# Substitutions in a minibinder against a PH domain-containing protein

The target was a PH domain-containing protein from Bilateria.

Target sequence: MSRPLTRYLPVRKDDFDLRGHIESAGHNTDTCYHASLTEKTCRGFLVKMGGKIKTWKKRWFVFDRNRRTLAYYADKHEAKMKGVIYFQAIEEVYYDHLKNAHKSPNPSLTFSVKTHDRVYYMVAPSPEAMRIWMDVIVTGAEGYTHFLV

Starting binder sequence: MSLKELFREFFDLYVRYVRASGGEKERILEEYLAVFDLVQRRVVREANEDGQVELFRIEEAARRGEPATEEFRREFEEFLRSQ

Modelled complex:
């Protein structure tokens, strides 16, 4: 089986070291079983409120700085995509200590990602995973890197 | 231009890009990227979740250099029909 010399499109190089940034913020990425970080990606399960059908669904999330997306799949094989959030749509990542998410299976581990058109409610598997995911996802917001300088 | 028309133009560019080589491939890439930006802005601005997924699916195939199979095209046409 032959492969073409140009089997993928050139992309703008992203010099941001995600894992390094998260570790510099004080997180111990080596001990968190629920969020797997590289320089460019973060992978793991989160439970999210569904869009059309308002039930809590376990999804495999992939944050990818090269694609500039937060995608989610049915499972960790990443074959059945269920949705994608482009970085430019992300406005805010926040925790609401008032637990405003209806019927969350774990309100204390529930955080929000606000986009232009909706609020995604996500439940992390642990407090450490929640803090990591929130800090990861916020780096994708359009204005975030502007303020890091 | 309608979103259906933009998607069809983008899909055609993907197919041509994967098949092309040399300088022709570089010319197609420029047009591909321009149309990609237009589609991305439309699907994000219009909160079109199915469109965002389809855009990602086509981009993935293009990045991997994968030609459009009959099934891949069928899925694209079904998406267009839903729009």
């Amino acid at each position: 089986m032959s492969r073409p010399l140009t089997r993928y499109l050139p992309v703008r190089k992203d010099d941001f070291d995600l894992r390094g940034h998260i570790e510099s913020a004080g997180h111990n990425t080596d001990t968190c079983y629920h969020a797997s970080l590289t320089e460019k990606t973060c992978r793991g399960f989160l439970v999210k409120m569904g869009g059309k059908i308002k039930t809590w669904k376990k999804r495999w999330f992939v944050f990818d700085r090269n694609r500039r997306t937060l995608a989610y799949y049915a499972d960790k094989h990443e074959a059945k995509m269920k949705g994608v959030i482009y970085f430019q749509a992300i406005e805010e990542v926040y925790y609401d200590h008032l637990k405003n998410a209806h019927k969350s299976p774990n309100p204390s581990l529930t955080f929000s990602v606000k986009t232009h058109d909706r609020v995604y409610y996500m439940v992390a598997p642990s407090p450490e995973a929640m803090r990591i995911w929130m800090d990861v996802i916020v780096t994708g917001a359009e204005g975030y890197t502007h303020f890091l300088v | 231009m309608s979103l259906k028309e933009l998607f069809r133009e983008f899909f055609d560019l993907y197919v041509r890009y994967v098949r092309a080589s040399g300088g022709e491939k570089e010319r197609i890439l420029e047009e591909y990227l321009a149309v990609f930006d237009l589609v991305q802005r439309r699907v994000v601005r219009e909160a079109n979740e199915d469109g965002q997924v389809e855009l990602f699916r086509i981009e993935e195939a293009a990045r991997r250099g994968e030609p459009a199979t009959e099934e891949f095209r069928r899925e694209f046409e079904e998406f267009l029909r839903s729009q």

All structures and outcomes described here were computed rather than measured, and real binding may differ.

## Helices 2 and 3 opposite target Y86 and L9

The first candidate placed V44->W in helix 2 of the starting binder, which shifted predicted binding unfavorably. V44 had rested against target Y86 and A89. The variant could not be positioned reliably, so crowding by the indole remained only a possible explanation.

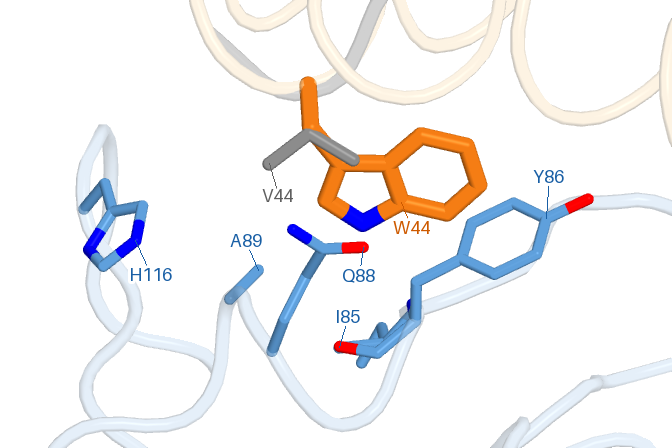
Binder V44->W, overlaid on the earlier pose near target Y86 and A89, with the old side chain gray, the new one orange and target residues blue. Each close-up shows one of several predicted models, with close polar atoms joined by dashes; only those that persist from model to model count as bonds in the text.

The predicted affinity conferred by E59->Q, in helix 3, exceeded that of the starting design. The glutamate had grazed target Y86, whereas the glutamine grazed target L9, and binder E60 now lay against target R67. Removing a negative charge may have mattered more than either marginal contact. This candidate became the current lead.

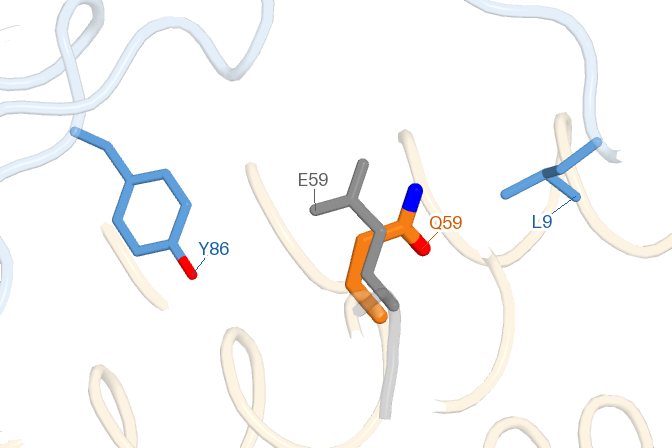
Binder E59->Q with target L9 and Y86.

Together, L55->M and A62->L in helix 3 were a predicted loss for binding. Binder L62 reached target L9 more fully than alanine had, but M55 retained little of the leucine's contact with target Y86. The binder moved, adding contacts along target L9 to V11, and neither substitution could be blamed alone.

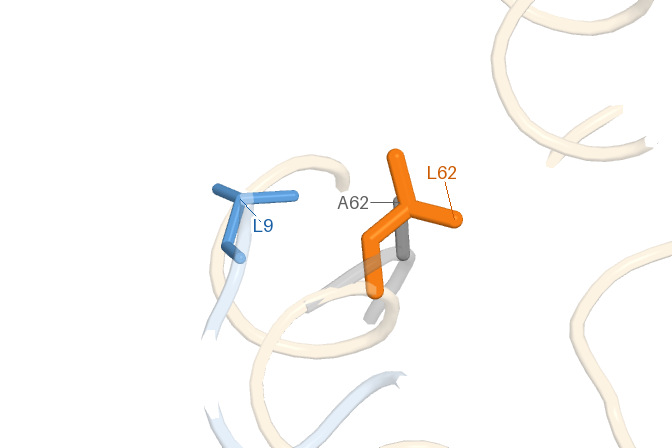
Binder A62->L beside target L9.

## Around target R67 and R118

Against the target, the E60->R form was predicted to perform far worse than the current lead. Binder E60, in helix 3, had formed a salt bridge with target R67, while the arginine found no stable partner. Repulsion between the positive charges was a plausible cause.

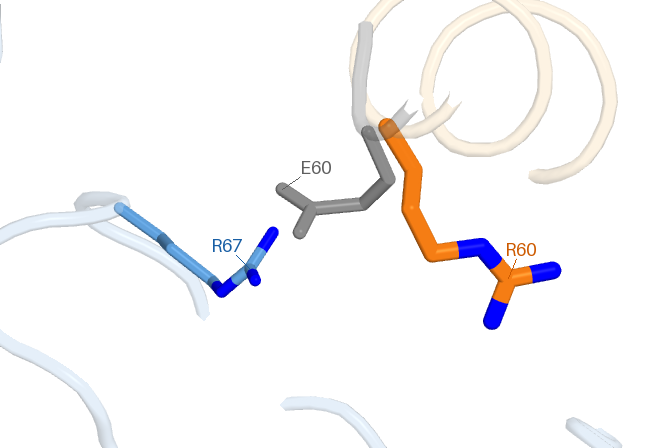
Binder E60->R opposite target R67.

Y17->F and E60->W, when placed together in the current lead, shifted modelled binding very unfavorably. The pair removed the hydroxyl from binder Y17, which lay in helix 1 against target L9, and the charge that paired with target R67. No reliable arrangement of the complex emerged to explain the result.

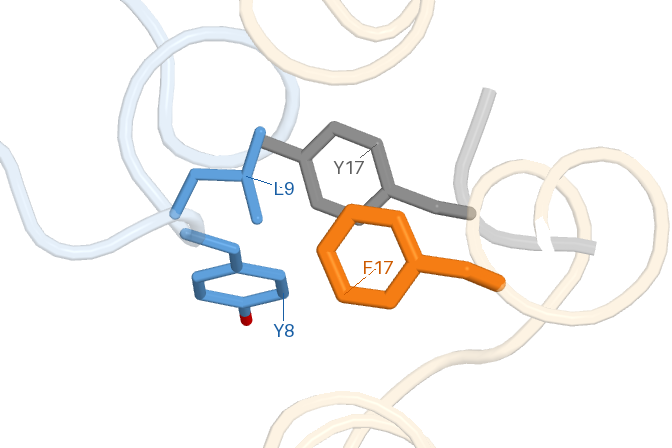
Binder Y17->F near target Y8 and L9.

The computed affinity conferred by E49->W with D50->P trailed that of the current lead. At the start of helix 3, binder E49 had formed a salt bridge with target R118, which tryptophan could not replace, and position 50 had no lasting contact in either form. The binder also moved, bringing its R41 against target Q88 and near the like charge of target R68.

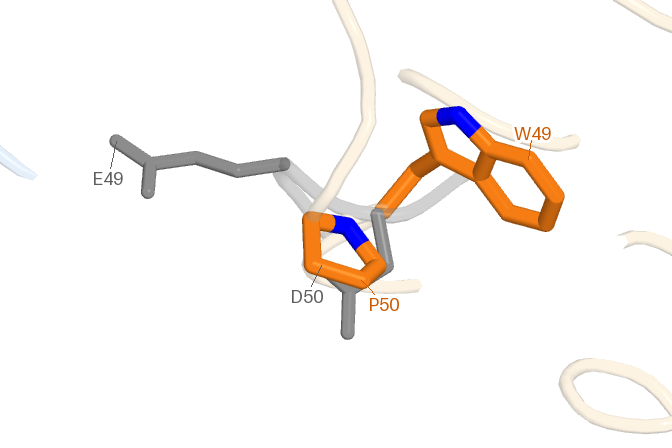
Binder E49->W and D50->P, with the old binder overlaid on the new pose.

## The surface around target Y86, Q88 and D117

V44->T was a large predicted gain for binding. Valine had contacted target Y86, Q88 and A89, whereas threonine only brushed target D117, R118 and Y120 as the binder repositioned. Binder F36 now met target Y8 and Y86, and binder D37 hydrogen-bonded to target Q88, although helix 3 gave up contacts with target G83, Y86 and R118. The small polar residue probably acted by favoring this new seating. The substitution was carried forward.

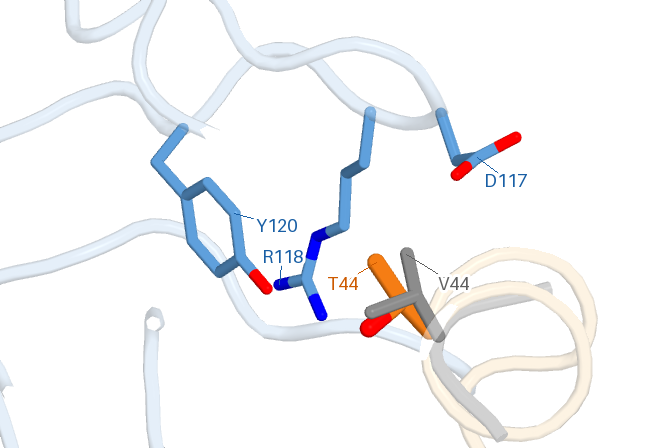
Binder V44->T near target D117, R118 and Y120, with the old binder overlaid on the new pose.

The form carrying F36->W and Q52->H was predicted to perform worse than the current lead. In helix 2, W36 kept target Y86 but exchanged target Y8 for Q88. In helix 3, H52 stayed against target G83 and added a hydrogen bond to the backbone of target V84. This candidate alone could not separate the two effects.

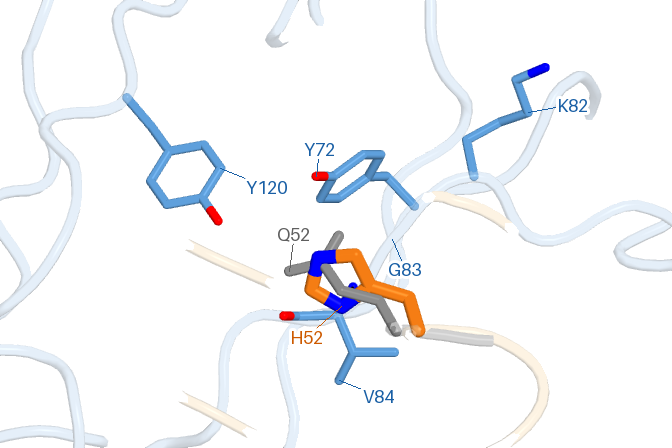
Binder Q52->H near target K82, G83 and V84.

Introducing R45->K and A62->L into the current lead shifted predicted binding sharply for the worse. Binder R45, in helix 2, had formed a salt bridge with target D117, which lysine did not maintain despite its charge. Binder L62 again reached target L9, but the pose changed, separating binder Y17 and Y32 from that leucine and binder F36 from target Y8. Either substitution could have been responsible.

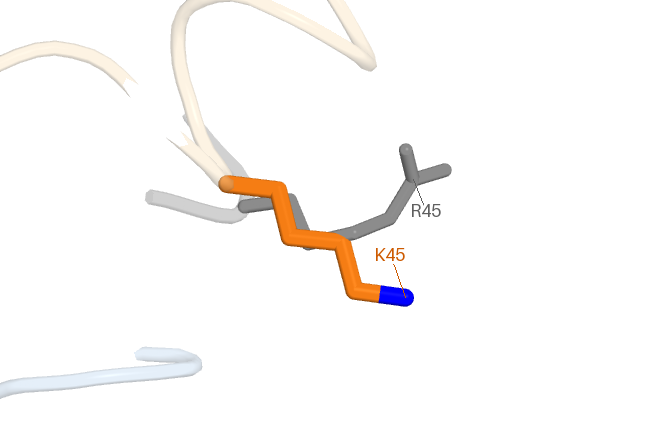
Binder R45->K, with the old binder overlaid on the new pose.

The expected affinity conferred by Q40->M with E54->M surpassed that of the current lead. In helix 2, Q40 had touched only target Y86, while methionine extended across target Y86, Q88 and A89. Binder L55 also regained target Y86. A flexible nonpolar chain appeared to suit this patch, although position 54, which had no persistent target contact, may have contributed indirectly. Both substitutions were retained.

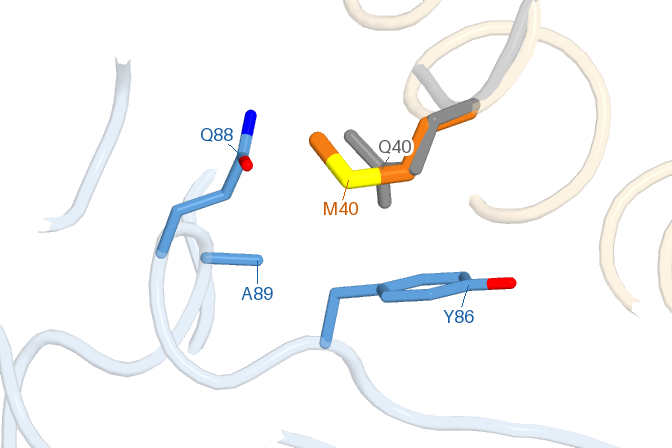
Binder Q40->M with target Y86, Q88 and A89.

The combination of Q52->L and F56->L in helix 3 was a large loss for modelled binding. Binder Q52 had hydrogen-bonded to the backbone of target V84, and binder F56 had lain against target R67 and M81. Both leucines engaged target Y86, but binder E60 lost its salt bridge to target R67, and binder D37 its hydrogen bond to target Q88. The new contacts apparently did not compensate.

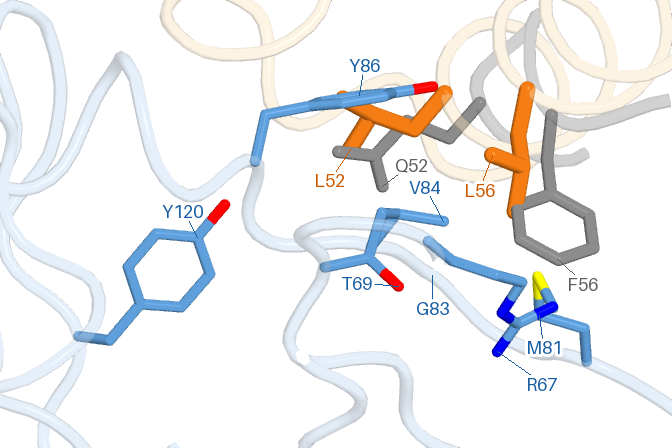
Binder Q52->L and F56->L among target R67, M81, V84 and Y86.

Against the target, the Q52->H form performed on a par with the current lead in the predictions. Histidine preserved both the contact with target G83 and the hydrogen bond to the backbone of target V84. This suggested that F36->W had caused the earlier paired loss, although the lead had since changed.

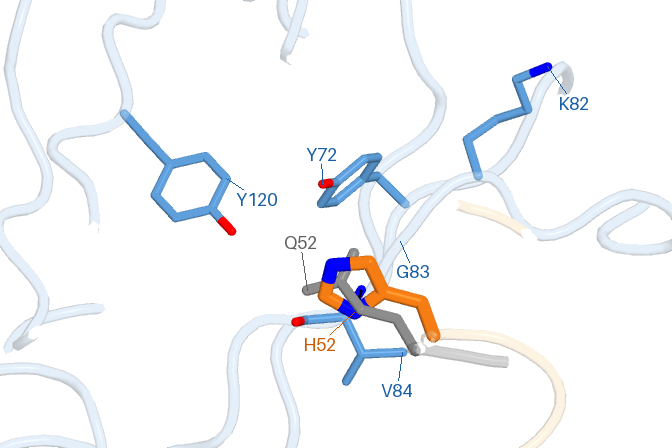
Binder Q52->H with target Y72, G83, V84 and Y120.

M40->F, when placed in the current lead, shifted computed binding very unfavorably. The ring kept target Y86 and A89 but not Q88. Binder D37 also lost its hydrogen bond to target Q88, and binder L55 left target Y86. A rigid ring may have fitted poorly where methionine could bend.

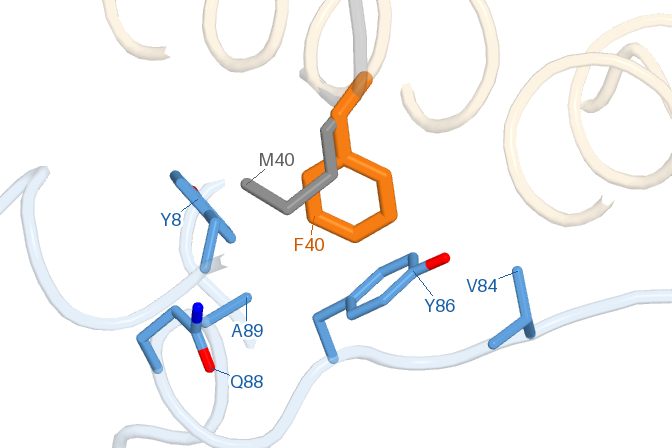
Binder M40->F with target Y86, Q88 and A89.

## The flanks at target K82, R67 and Y8 to V11

The predicted affinity conferred by E49->D fell below that of the current lead. Binder E49 had by now come to lie along target K82 in a salt bridge, whereas the shorter aspartate paired with target R118. Binder D37 also lost its bond to target Q88. Because charge was conserved, reach seemed to matter.

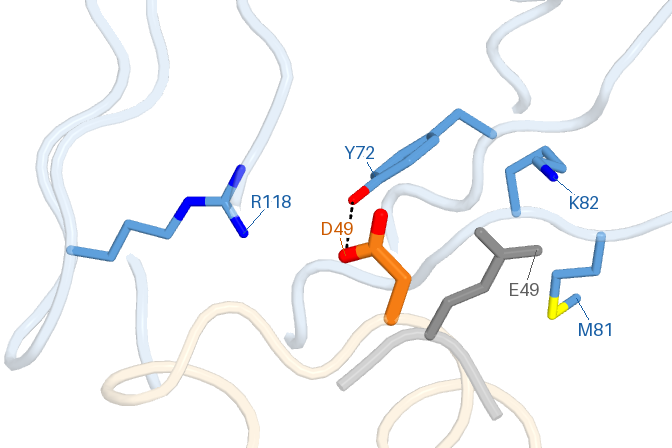
Binder E49->D with target K82 and R118.

Y32->F, in helix 2, was essentially binding-neutral in the model. Both rings rested on target L9, suggesting that the hydroxyl contributed little to this nonpolar contact. The current lead kept its tyrosine.

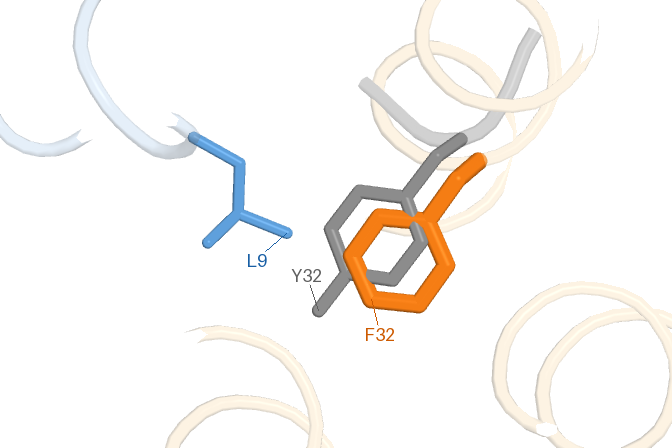
Binder Y32->F beside target L9.

The E60->W form was expected to perform about as well as the current lead, and was not retained. Tryptophan gave up the salt bridge but stayed against target R67, as aromatic rings often do with arginine. Binder R63 and R64 no longer lay near that like charge, which perhaps offset the loss. The result cast suspicion on Y17->F in the earlier pair, though that pair was tested in a different lead.

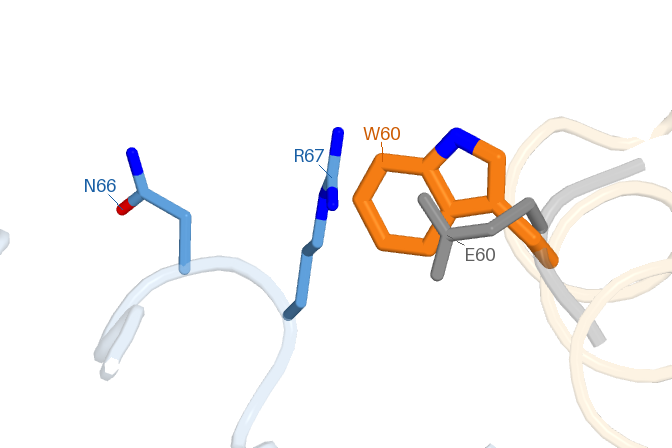
Binder E60->W with target N66 and R67.

Placing Y17->W in the current lead left predicted binding about where it was. The helix 1 contact moved from target L9 to P10, and binder D37 lost its bond to target Q88. This target loop seemed able to accommodate a larger ring, but the lead was unchanged.

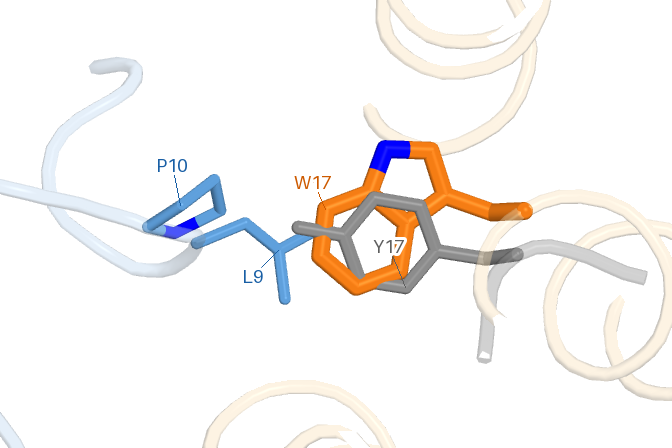
Binder Y17->W with target L9 and P10.

The modelled affinity conferred by R63->V roughly equalled that of the current lead. The helix 3 arginine had sat near the like charge of target R67, whereas valine contacted target L9, P10 and V11. The contacts did not clearly explain the lack of benefit, although binder D37 again lost its bond to target Q88. The arginine was kept.

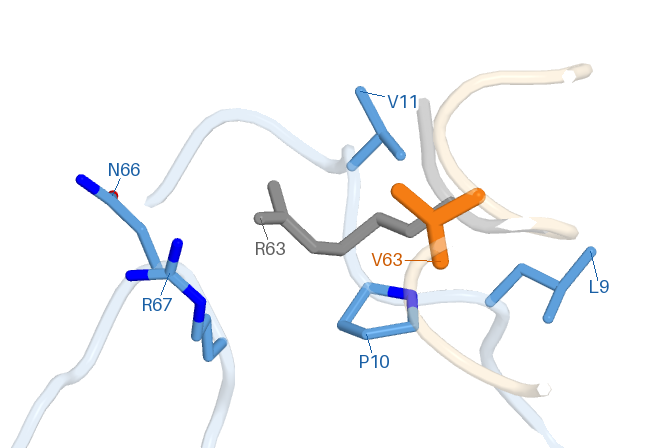
Binder R63->V with target L9, P10, V11 and R67.

F36->V was a predicted loss for binding. The phenylalanine in helix 2 had spanned target Y8, Y86 and Q88, while valine made no sustained contact, presumably because it was too short. The hydrogen bond from binder D37 to target Q88 also disappeared.

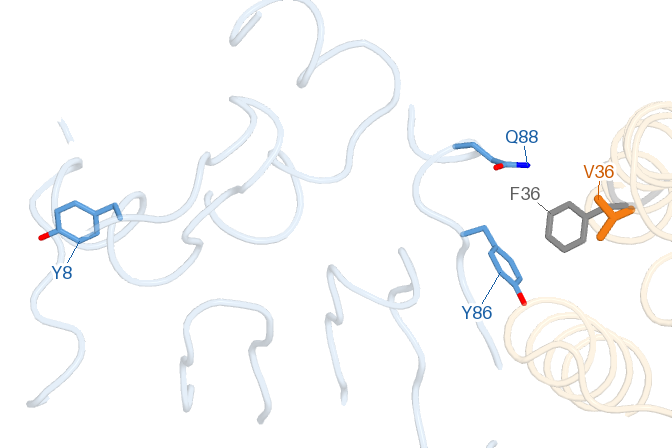
Binder F36->V with target Y8, Y86 and Q88.

## The interface as a whole

The best design carried Q40->M, V44->T, E54->M and E59->Q. It was predicted to bind far better than the starting design, and its interface was modelled with confidence.

Final binder sequence: MSLKELFREFFDLYVRYVRASGGEKERILEEYLAVFDLVMRRVTREANEDGQVMLFRIQEAARRGEPATEEFRREFEEFLRSQ

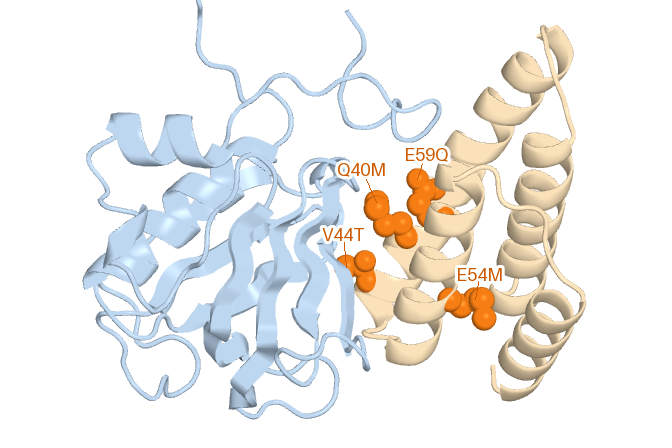
The final complex, with the target pale blue, the binder pale orange and side chains that differ from the start shown as orange spheres.

The predictions favored a binder whose helix 2 covered target Y86, Q88 and A89, using phenylalanine at 36 and flexible methionine at 40, with a small polar threonine at 44. Binder D37 hydrogen-bonded to target Q88, though some candidates lost this bond at no evident cost, and binder R41 and R45 paired with target D117.

In helix 3, the favored binder had glutamate at 49 to reach target K82, glutamine or histidine at 52 to bond with the backbone of target V84, and uncharged glutamine at 59. Its L55 lay against target Y86 and its F56 against target R67 and M81, while either glutamate or tryptophan at 60 suited target R67. Aromatic residues at binder positions 17 and 32 met the target loop at L9 and P10 with some latitude.

The predictions disfavored binder valine at 36, phenylalanine at 40, tryptophan at 44, the shorter acid at 49 and arginine at 60. Tryptophan at 36, lysine at 45 and leucine at 52, 56 or 62 also accompanied predicted losses, but were tested only in pairs.